User: The target is a DUF371 domain-containing protein: MEYSFEATGHKNVLSKHKSTFEITTDDTLTLKGDCIIGLNSNVTLNDFPEELRQKIQSDDTKIELLLETPNASDRIIGYGSSELTLDHPSDMVCRKSTFTCSRTLMINADKAAIDLDNDLIKDLSNSTKLKVTIKVDD

The starting nanobody, numbered sequentially rather than by an antibody scheme, is: QVQLVESGGGLVQPGGSLRLSCVDSRSIVSTSVINWYRQAPGKERELVAALTRSDKPYYADSVKGRFTISRDNAKNTVYLQMRDLKPEDTAVYYCNLDNDDYPGLEPWGQGTQVTVSS

In silico complex, binder last:
């Protein structure tokens, strides 16, 4: 099962956070937001198709996240959890840890903001379009 | 030793107003997403308001136009201004801070009781 949505980079994208990265519907970013890599998302967690939401809300569901910009891509592997609510109105957070809250999309991720491909972050720091594709096994 | 302390609840008549406060000793209000939840007896806890790091608010439909979320970063305090209160607003109210630098440190406070009755 695949689901894709879009966001936009920002001149203040640093991508230096050690344990998370985040995509948000918010349109502003200061240099203190070092986990945020995508802004102006056209969806929230609530907008995900119900079948996808149910798979993400299950323990041990493997989630593949593909991030694409015009000149680069990166692939992140993480996991679902039955504790995920997927109901935050603006933010989608991928975490290396197992911490769950209303903003969490996936846990036990193999990459955080600091680990993302440098050419991807270079594109995002030039405010390019970001395509996000979520894949889960059927 | 890190605590969220909610206050400002009480008994109020329908149509009344209350301002809830939440003080955080960790000095992380400025870098957190702010959430207010409520839980009525026999019901699940529900998100009623949220404030992004850039101060963009979200409100549940049941409270939109009546509640206002805000923060004072200098005082490490968040607020929920509640106006035109209704009996269905009766609940324990909880503040919650989401901060990615302190994973696993999202404790619930004791909450503050709001009771709206004629």

Reply: All structures and effects on binding here are a prediction model's estimates, not measurements.

User: The first step mutates binder serine 54 to tyrosine, in CDR2. How does binding compare with the starting template?

Reply: It is predicted to be worse. Ser54 hydrogen-bonds to target Asp26 and Thr28. A bulky ring may not fit there, though the variant has no reliable pose to show this.

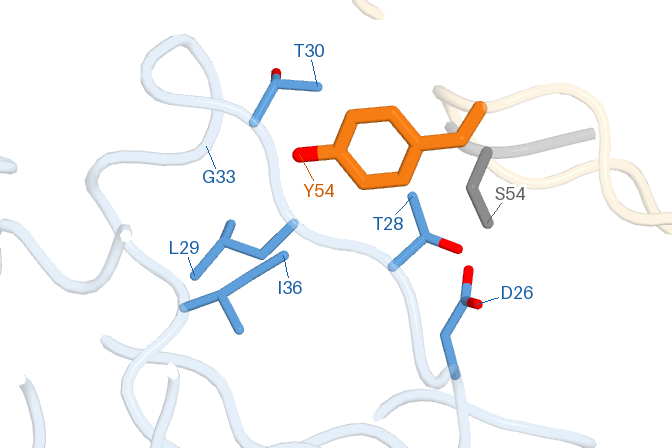
Serine 54 to tyrosine, with the old side chain gray, the new one orange, and target residues including Asp26 and Thr28 blue. The close-ups each come from a single predicted structure, whose polar contacts are dashed; the text goes by what most predictions agree on, which may be fewer bonds.

User: Describe the effect of tyrosine 58 to phenylalanine, also in CDR2.

Reply: Predicted binding is about the same, so the template stays. Both rings rest against target Pro89, and phenylalanine also touches Ser90. The hydroxyl seems dispensable here.

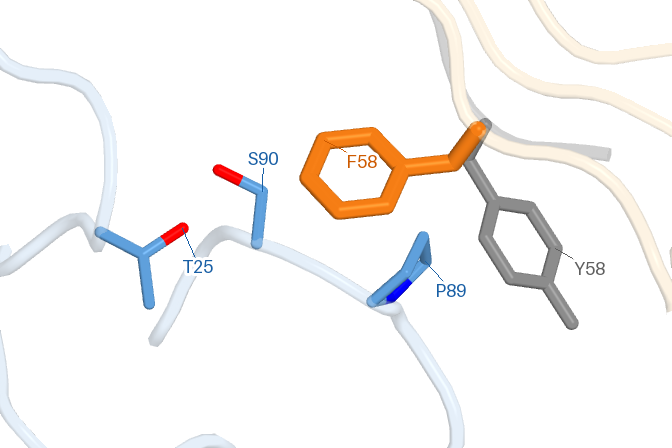
Tyrosine 58 to phenylalanine, with target Thr25, Pro89 and Ser90.

User: Is arginine 53 to histidine, in the same loop, better or worse?

Reply: Worse, by prediction. Arg53 forms a salt bridge with target Glu22, despite lying near the target's positive Arg103. The variant cannot be placed confidently, but histidine, shorter and mostly neutral, probably loses that bridge.

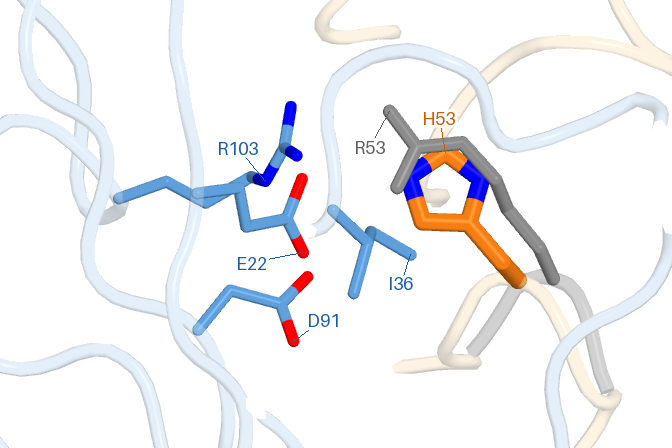
Arginine 53 to histidine, with target Glu22, Asp91 and Arg103.

User: Summarise the consequence of arginine 53 to tyrosine.

Reply: Reduced binding is expected, again with no dependable pose. Two different rings now fall short, suggesting that target Glu22 favors arginine's reach and charge.

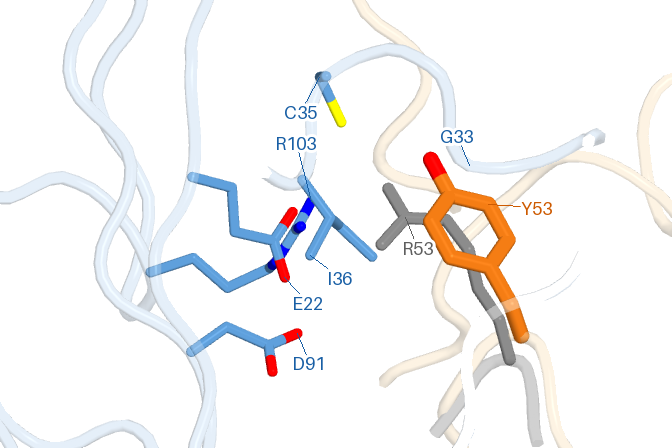
Arginine 53 to tyrosine, with target Glu22, Ile36 and Asp91.

User: Following aspartate 100 to proline, in CDR3, how does the binder compare?

Reply: It is modelled to bind worse than the template. Asp100 lies against target Thr20 and forms salt bridges with Arg95 and Arg103. The new pose is uncertain, but proline cannot make those bridges and may distort the loop.

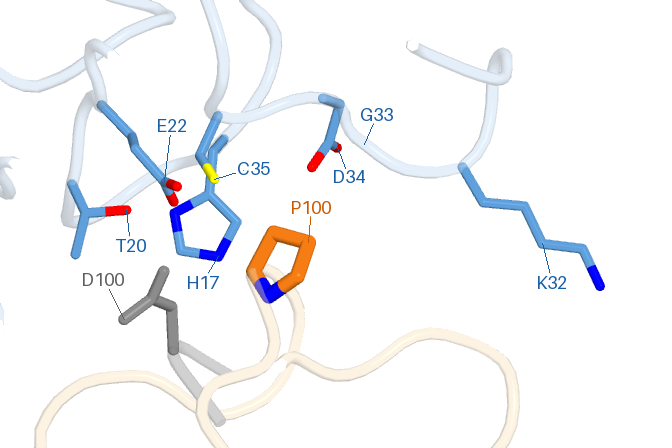
Aspartate 100 to proline, with target His17, Thr20 and Glu22.

User: Describe binding after glutamate 106 to aspartate, in CDR3.

Reply: It is computed to be much like the template's, so Glu106 stays. Glutamate touches target Phe99, while the shorter acid yields no trustworthy pose, so the contacts do not explain the tie.

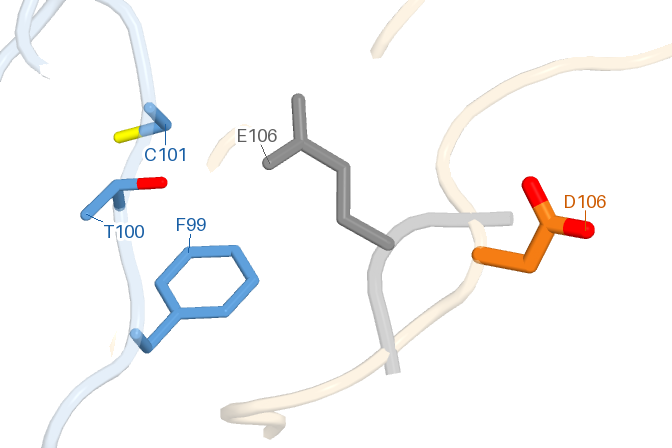
Glutamate 106 to aspartate, with target Phe99, Thr100 and Cys101.

User: Is arginine 53 to tyrosine plus tyrosine 58 to asparagine better or worse?

Reply: It is predicted to be worse. The pose is unresolved, but the pair removes both the charge facing target Glu22 and the ring against Pro89. Tyr53 is already unfavorable alone, so asparagine's share is unknown.

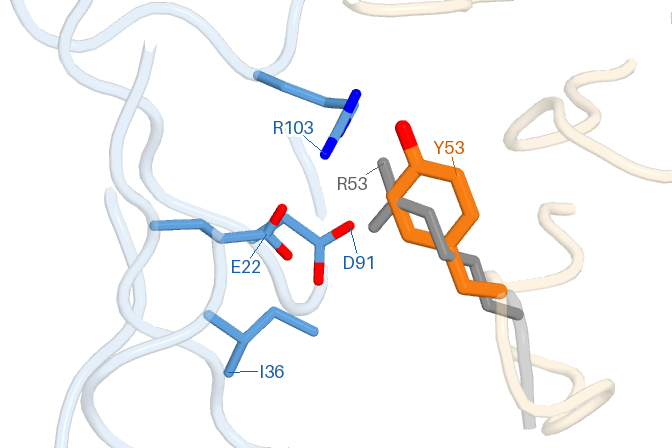
Arginine 53 to tyrosine, with target Glu22, Ile36, Asp91 and Arg103.

User: Summarise the effect of proline 103 to glutamate, in CDR3.

Reply: Enhanced binding is predicted, and this becomes the template. Binder Pro103 has no lasting contact, whereas glutamate forms a salt bridge with target Arg95, hydrogen-bonds to Ser97 and leans on Phe99. An acid seems well suited to this basic, polar patch. Elsewhere, binder Arg53 gains a salt bridge to target Asp91, and binder Tyr58 a hydrogen bond to target Thr25.

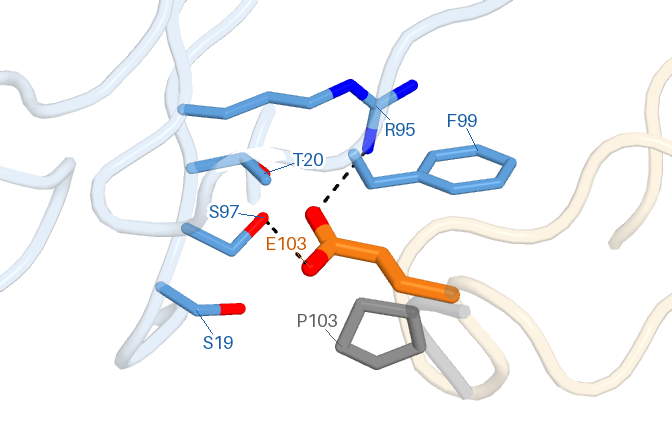
Proline 103 to glutamate, with target Arg95, Ser97 and Phe99.

User: This step combines serine 54 to glycine with aspartate 100 to asparagine. How does it compare?

Reply: It is expected to bind better, and both mutations join the template. Gly54 gives up the bond to target Thr28 but holds Asp26 through a backbone hydrogen bond, and binder Thr52 now nestles against that aspartate. Asn100 trades two salt bridges for hydrogen bonds to target Thr20, Glu22 and Arg103, still touching Thr20. The old aspartate sits near the negative Glu22, so a neutral amide may relieve repulsion, though neither mutation is tested alone.

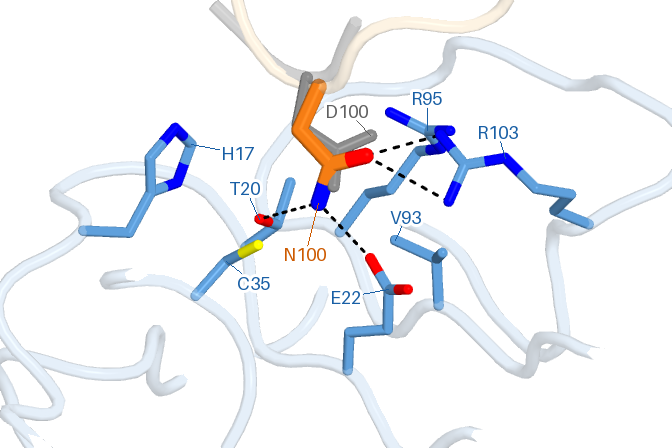
Aspartate 100 to asparagine, with target Thr20, Glu22, Arg95 and Arg103.

User: Describe binding after asparagine 100 to phenylalanine.

Reply: It is modelled as far weaker than the template's. No convincing pose emerges, but phenylalanine cannot replace the hydrogen bonds to target Thr20, Glu22 and Arg103, and probably crowds this polar site.

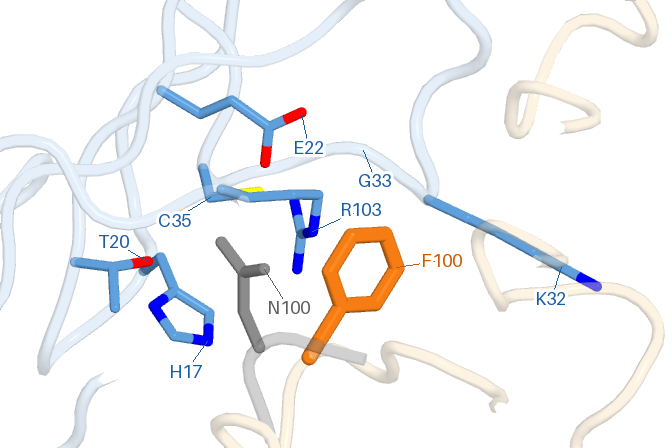
Asparagine 100 to phenylalanine, laid onto the earlier design's pose, with target Thr20, Glu22 and Arg103.

User: Is aspartate 98 to glutamate, in CDR3, better or worse?

Reply: Neither: predicted binding is about equivalent, so Asp98 stays. Both acids lie against target Arg103 and pair with its charge. Glutamate also reaches target Cys101, with no evident benefit.

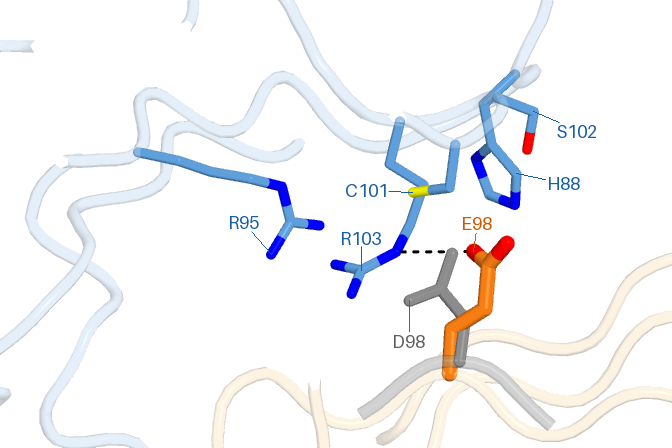
Aspartate 98 to glutamate, with target Cys101 and Arg103.

User: Summarise the consequence of tyrosine 58 to tryptophan.

Reply: Computed binding improves, and Trp58 enters the template. Both residues sit against target Pro89, so no new partner explains the gain. The broader indole may cover the proline ring more fully.

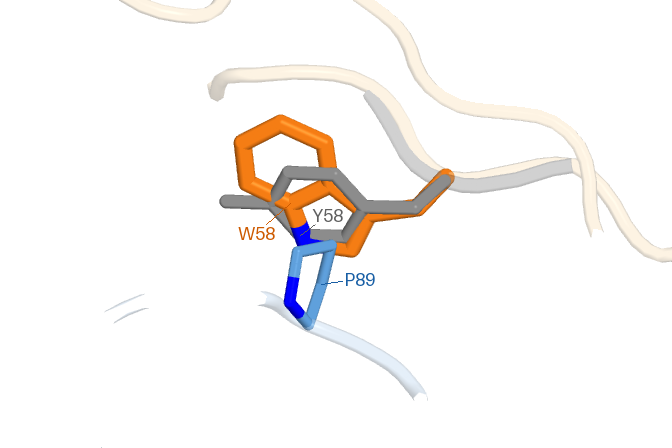
Tyrosine 58 to tryptophan, with target Pro89.

User: Following asparagine 100 to proline, how does the binder compare?

Reply: It is predicted to bind far worse. Asn100 hydrogen-bonds to target Thr20, Glu22 and Arg103 and fits against Thr20 and Cys35, while proline touches only His17. Binder Arg53 also loses its bridge to target Asp91, although binder Glu103 gains packing against target Arg95. Position 100 appears to need a polar side chain.

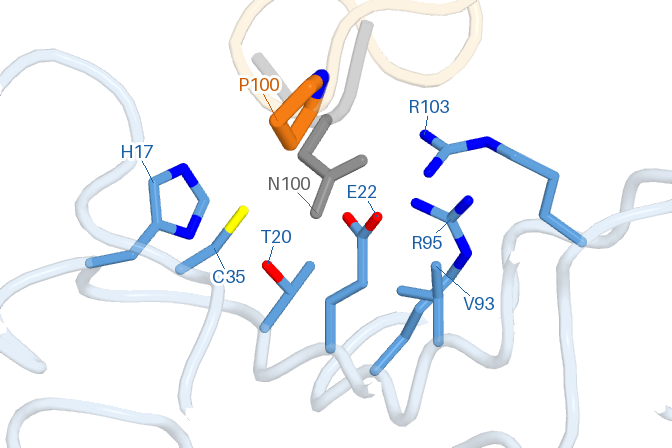
Asparagine 100 to proline, with target His17, Thr20, Glu22 and Arg103.

User: Describe the effect of valine 33 to lysine, in CDR1, with glycine 104 to glutamine, in CDR3.

Reply: Much weaker binding is expected, with no reliable pose. Val33 only grazes target His88, Asp91 and Arg103, and binder Gly104 brushes target Phe99. Lysine might crowd the interface or repel that arginine, and glutamine might strain the loop, but their effects cannot be separated.

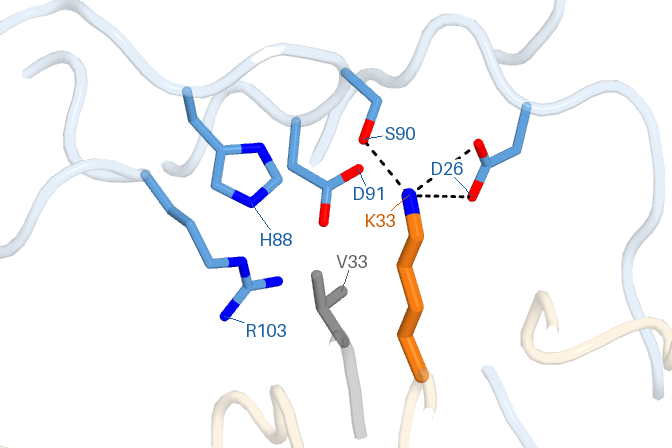
Valine 33 to lysine, with target His88, Asp91 and Arg103.

User: Is aspartate 101 to histidine plus glutamate 103 to phenylalanine, both in CDR3, better or worse?

Reply: Far worse, by prediction. His101 touches target His17 but lacks aspartate's hydrogen bond to it. Binder Phe103 finds no stable partner, giving up target Arg95, Ser97 and Phe99. Binder Asp98 picks up a bridge to target Arg95, while binder Lys56 loses its hydrogen bond to the backbone of target Thr25. The lost polar contacts plausibly explain the drop, though neither mutation is isolated.

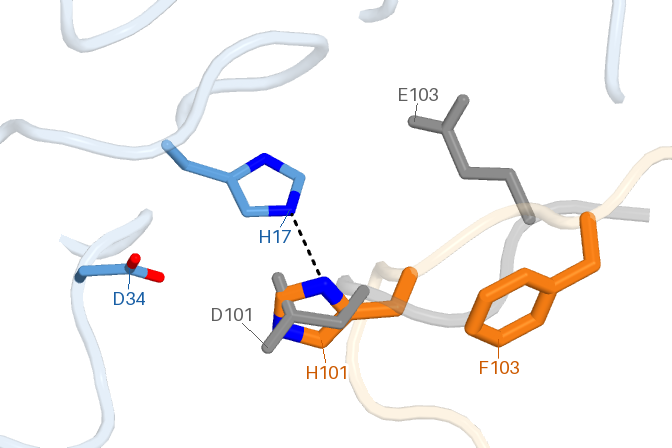
Aspartate 101 to histidine and glutamate 103 to phenylalanine, the old binder laid onto the new pose, with target His17 and Asp34.

User: Summarise the effect of asparagine 35 to lysine, in CDR1.

Reply: Greatly reduced binding is predicted. Asn35 hydrogen-bonds to target His88. The variant cannot be positioned with confidence, but lysine may be too long or its charge poorly accommodated.

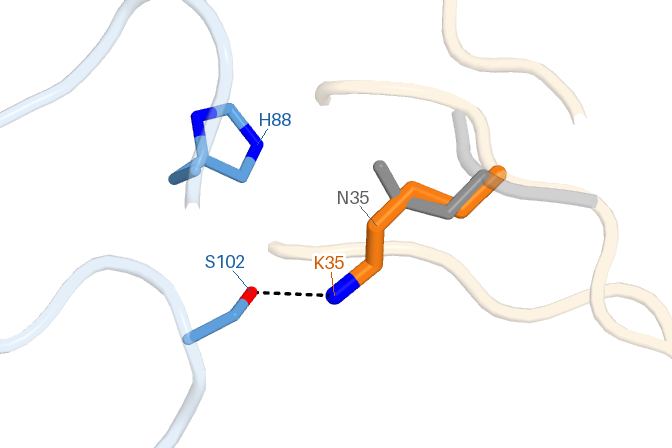
Asparagine 35 to lysine, with target His88 and Ser102.

User: Which design is best overall?

Reply: The template carrying serine 54 to glycine, tyrosine 58 to tryptophan, aspartate 100 to asparagine and proline 103 to glutamate. It is predicted to bind far better than the start, with a confidently modelled interface: QVQLVESGGGLVQPGGSLRLSCVDSRSIVSTSVINWYRQAPGKERELVAALTRGDKPWYADSVKGRFTISRDNAKNTVYLQMRDLKPEDTAVYYCNLDNNDYEGLEPWGQGTQVTVSS

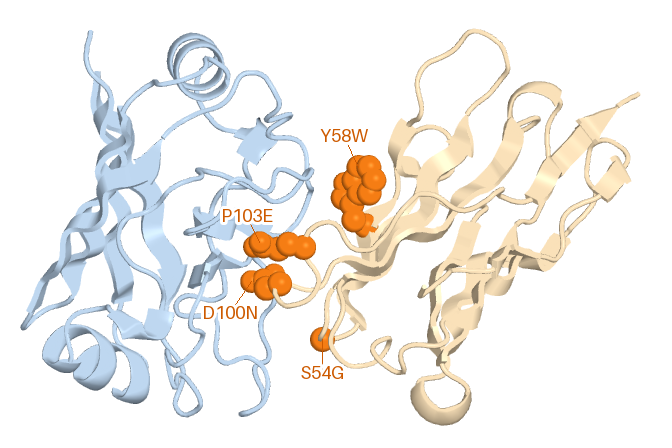
The whole final complex, with the target pale blue, the binder pale orange and side chains that differ from the start as orange spheres.

User: What does this target want from a binder?

Reply: In CDR3, the predictions favor acids around a neutral amide: Glu103 for target Arg95, Ser97 and Phe99, either acid at 98 for target Arg103, Asp101 for target His17, and Asn100 among target Thr20, Glu22 and Arg103.

In CDR2, they favor Arg53 for target Glu22 and Asp91, a broad aromatic at 58 over target Pro89, and a small residue at 54, which joins Thr52 in holding target Asp26. Binder Asn35, Leu47 and Lys56 add contacts with target His88, Pro89 and Thr25, respectively.

They disfavor histidine or tyrosine at binder position 53, tyrosine at 54, proline or phenylalanine at 100, and lysine at 35. Tested only as pairs, Lys33 with Gln104 and His101 with Phe103 also look best avoided.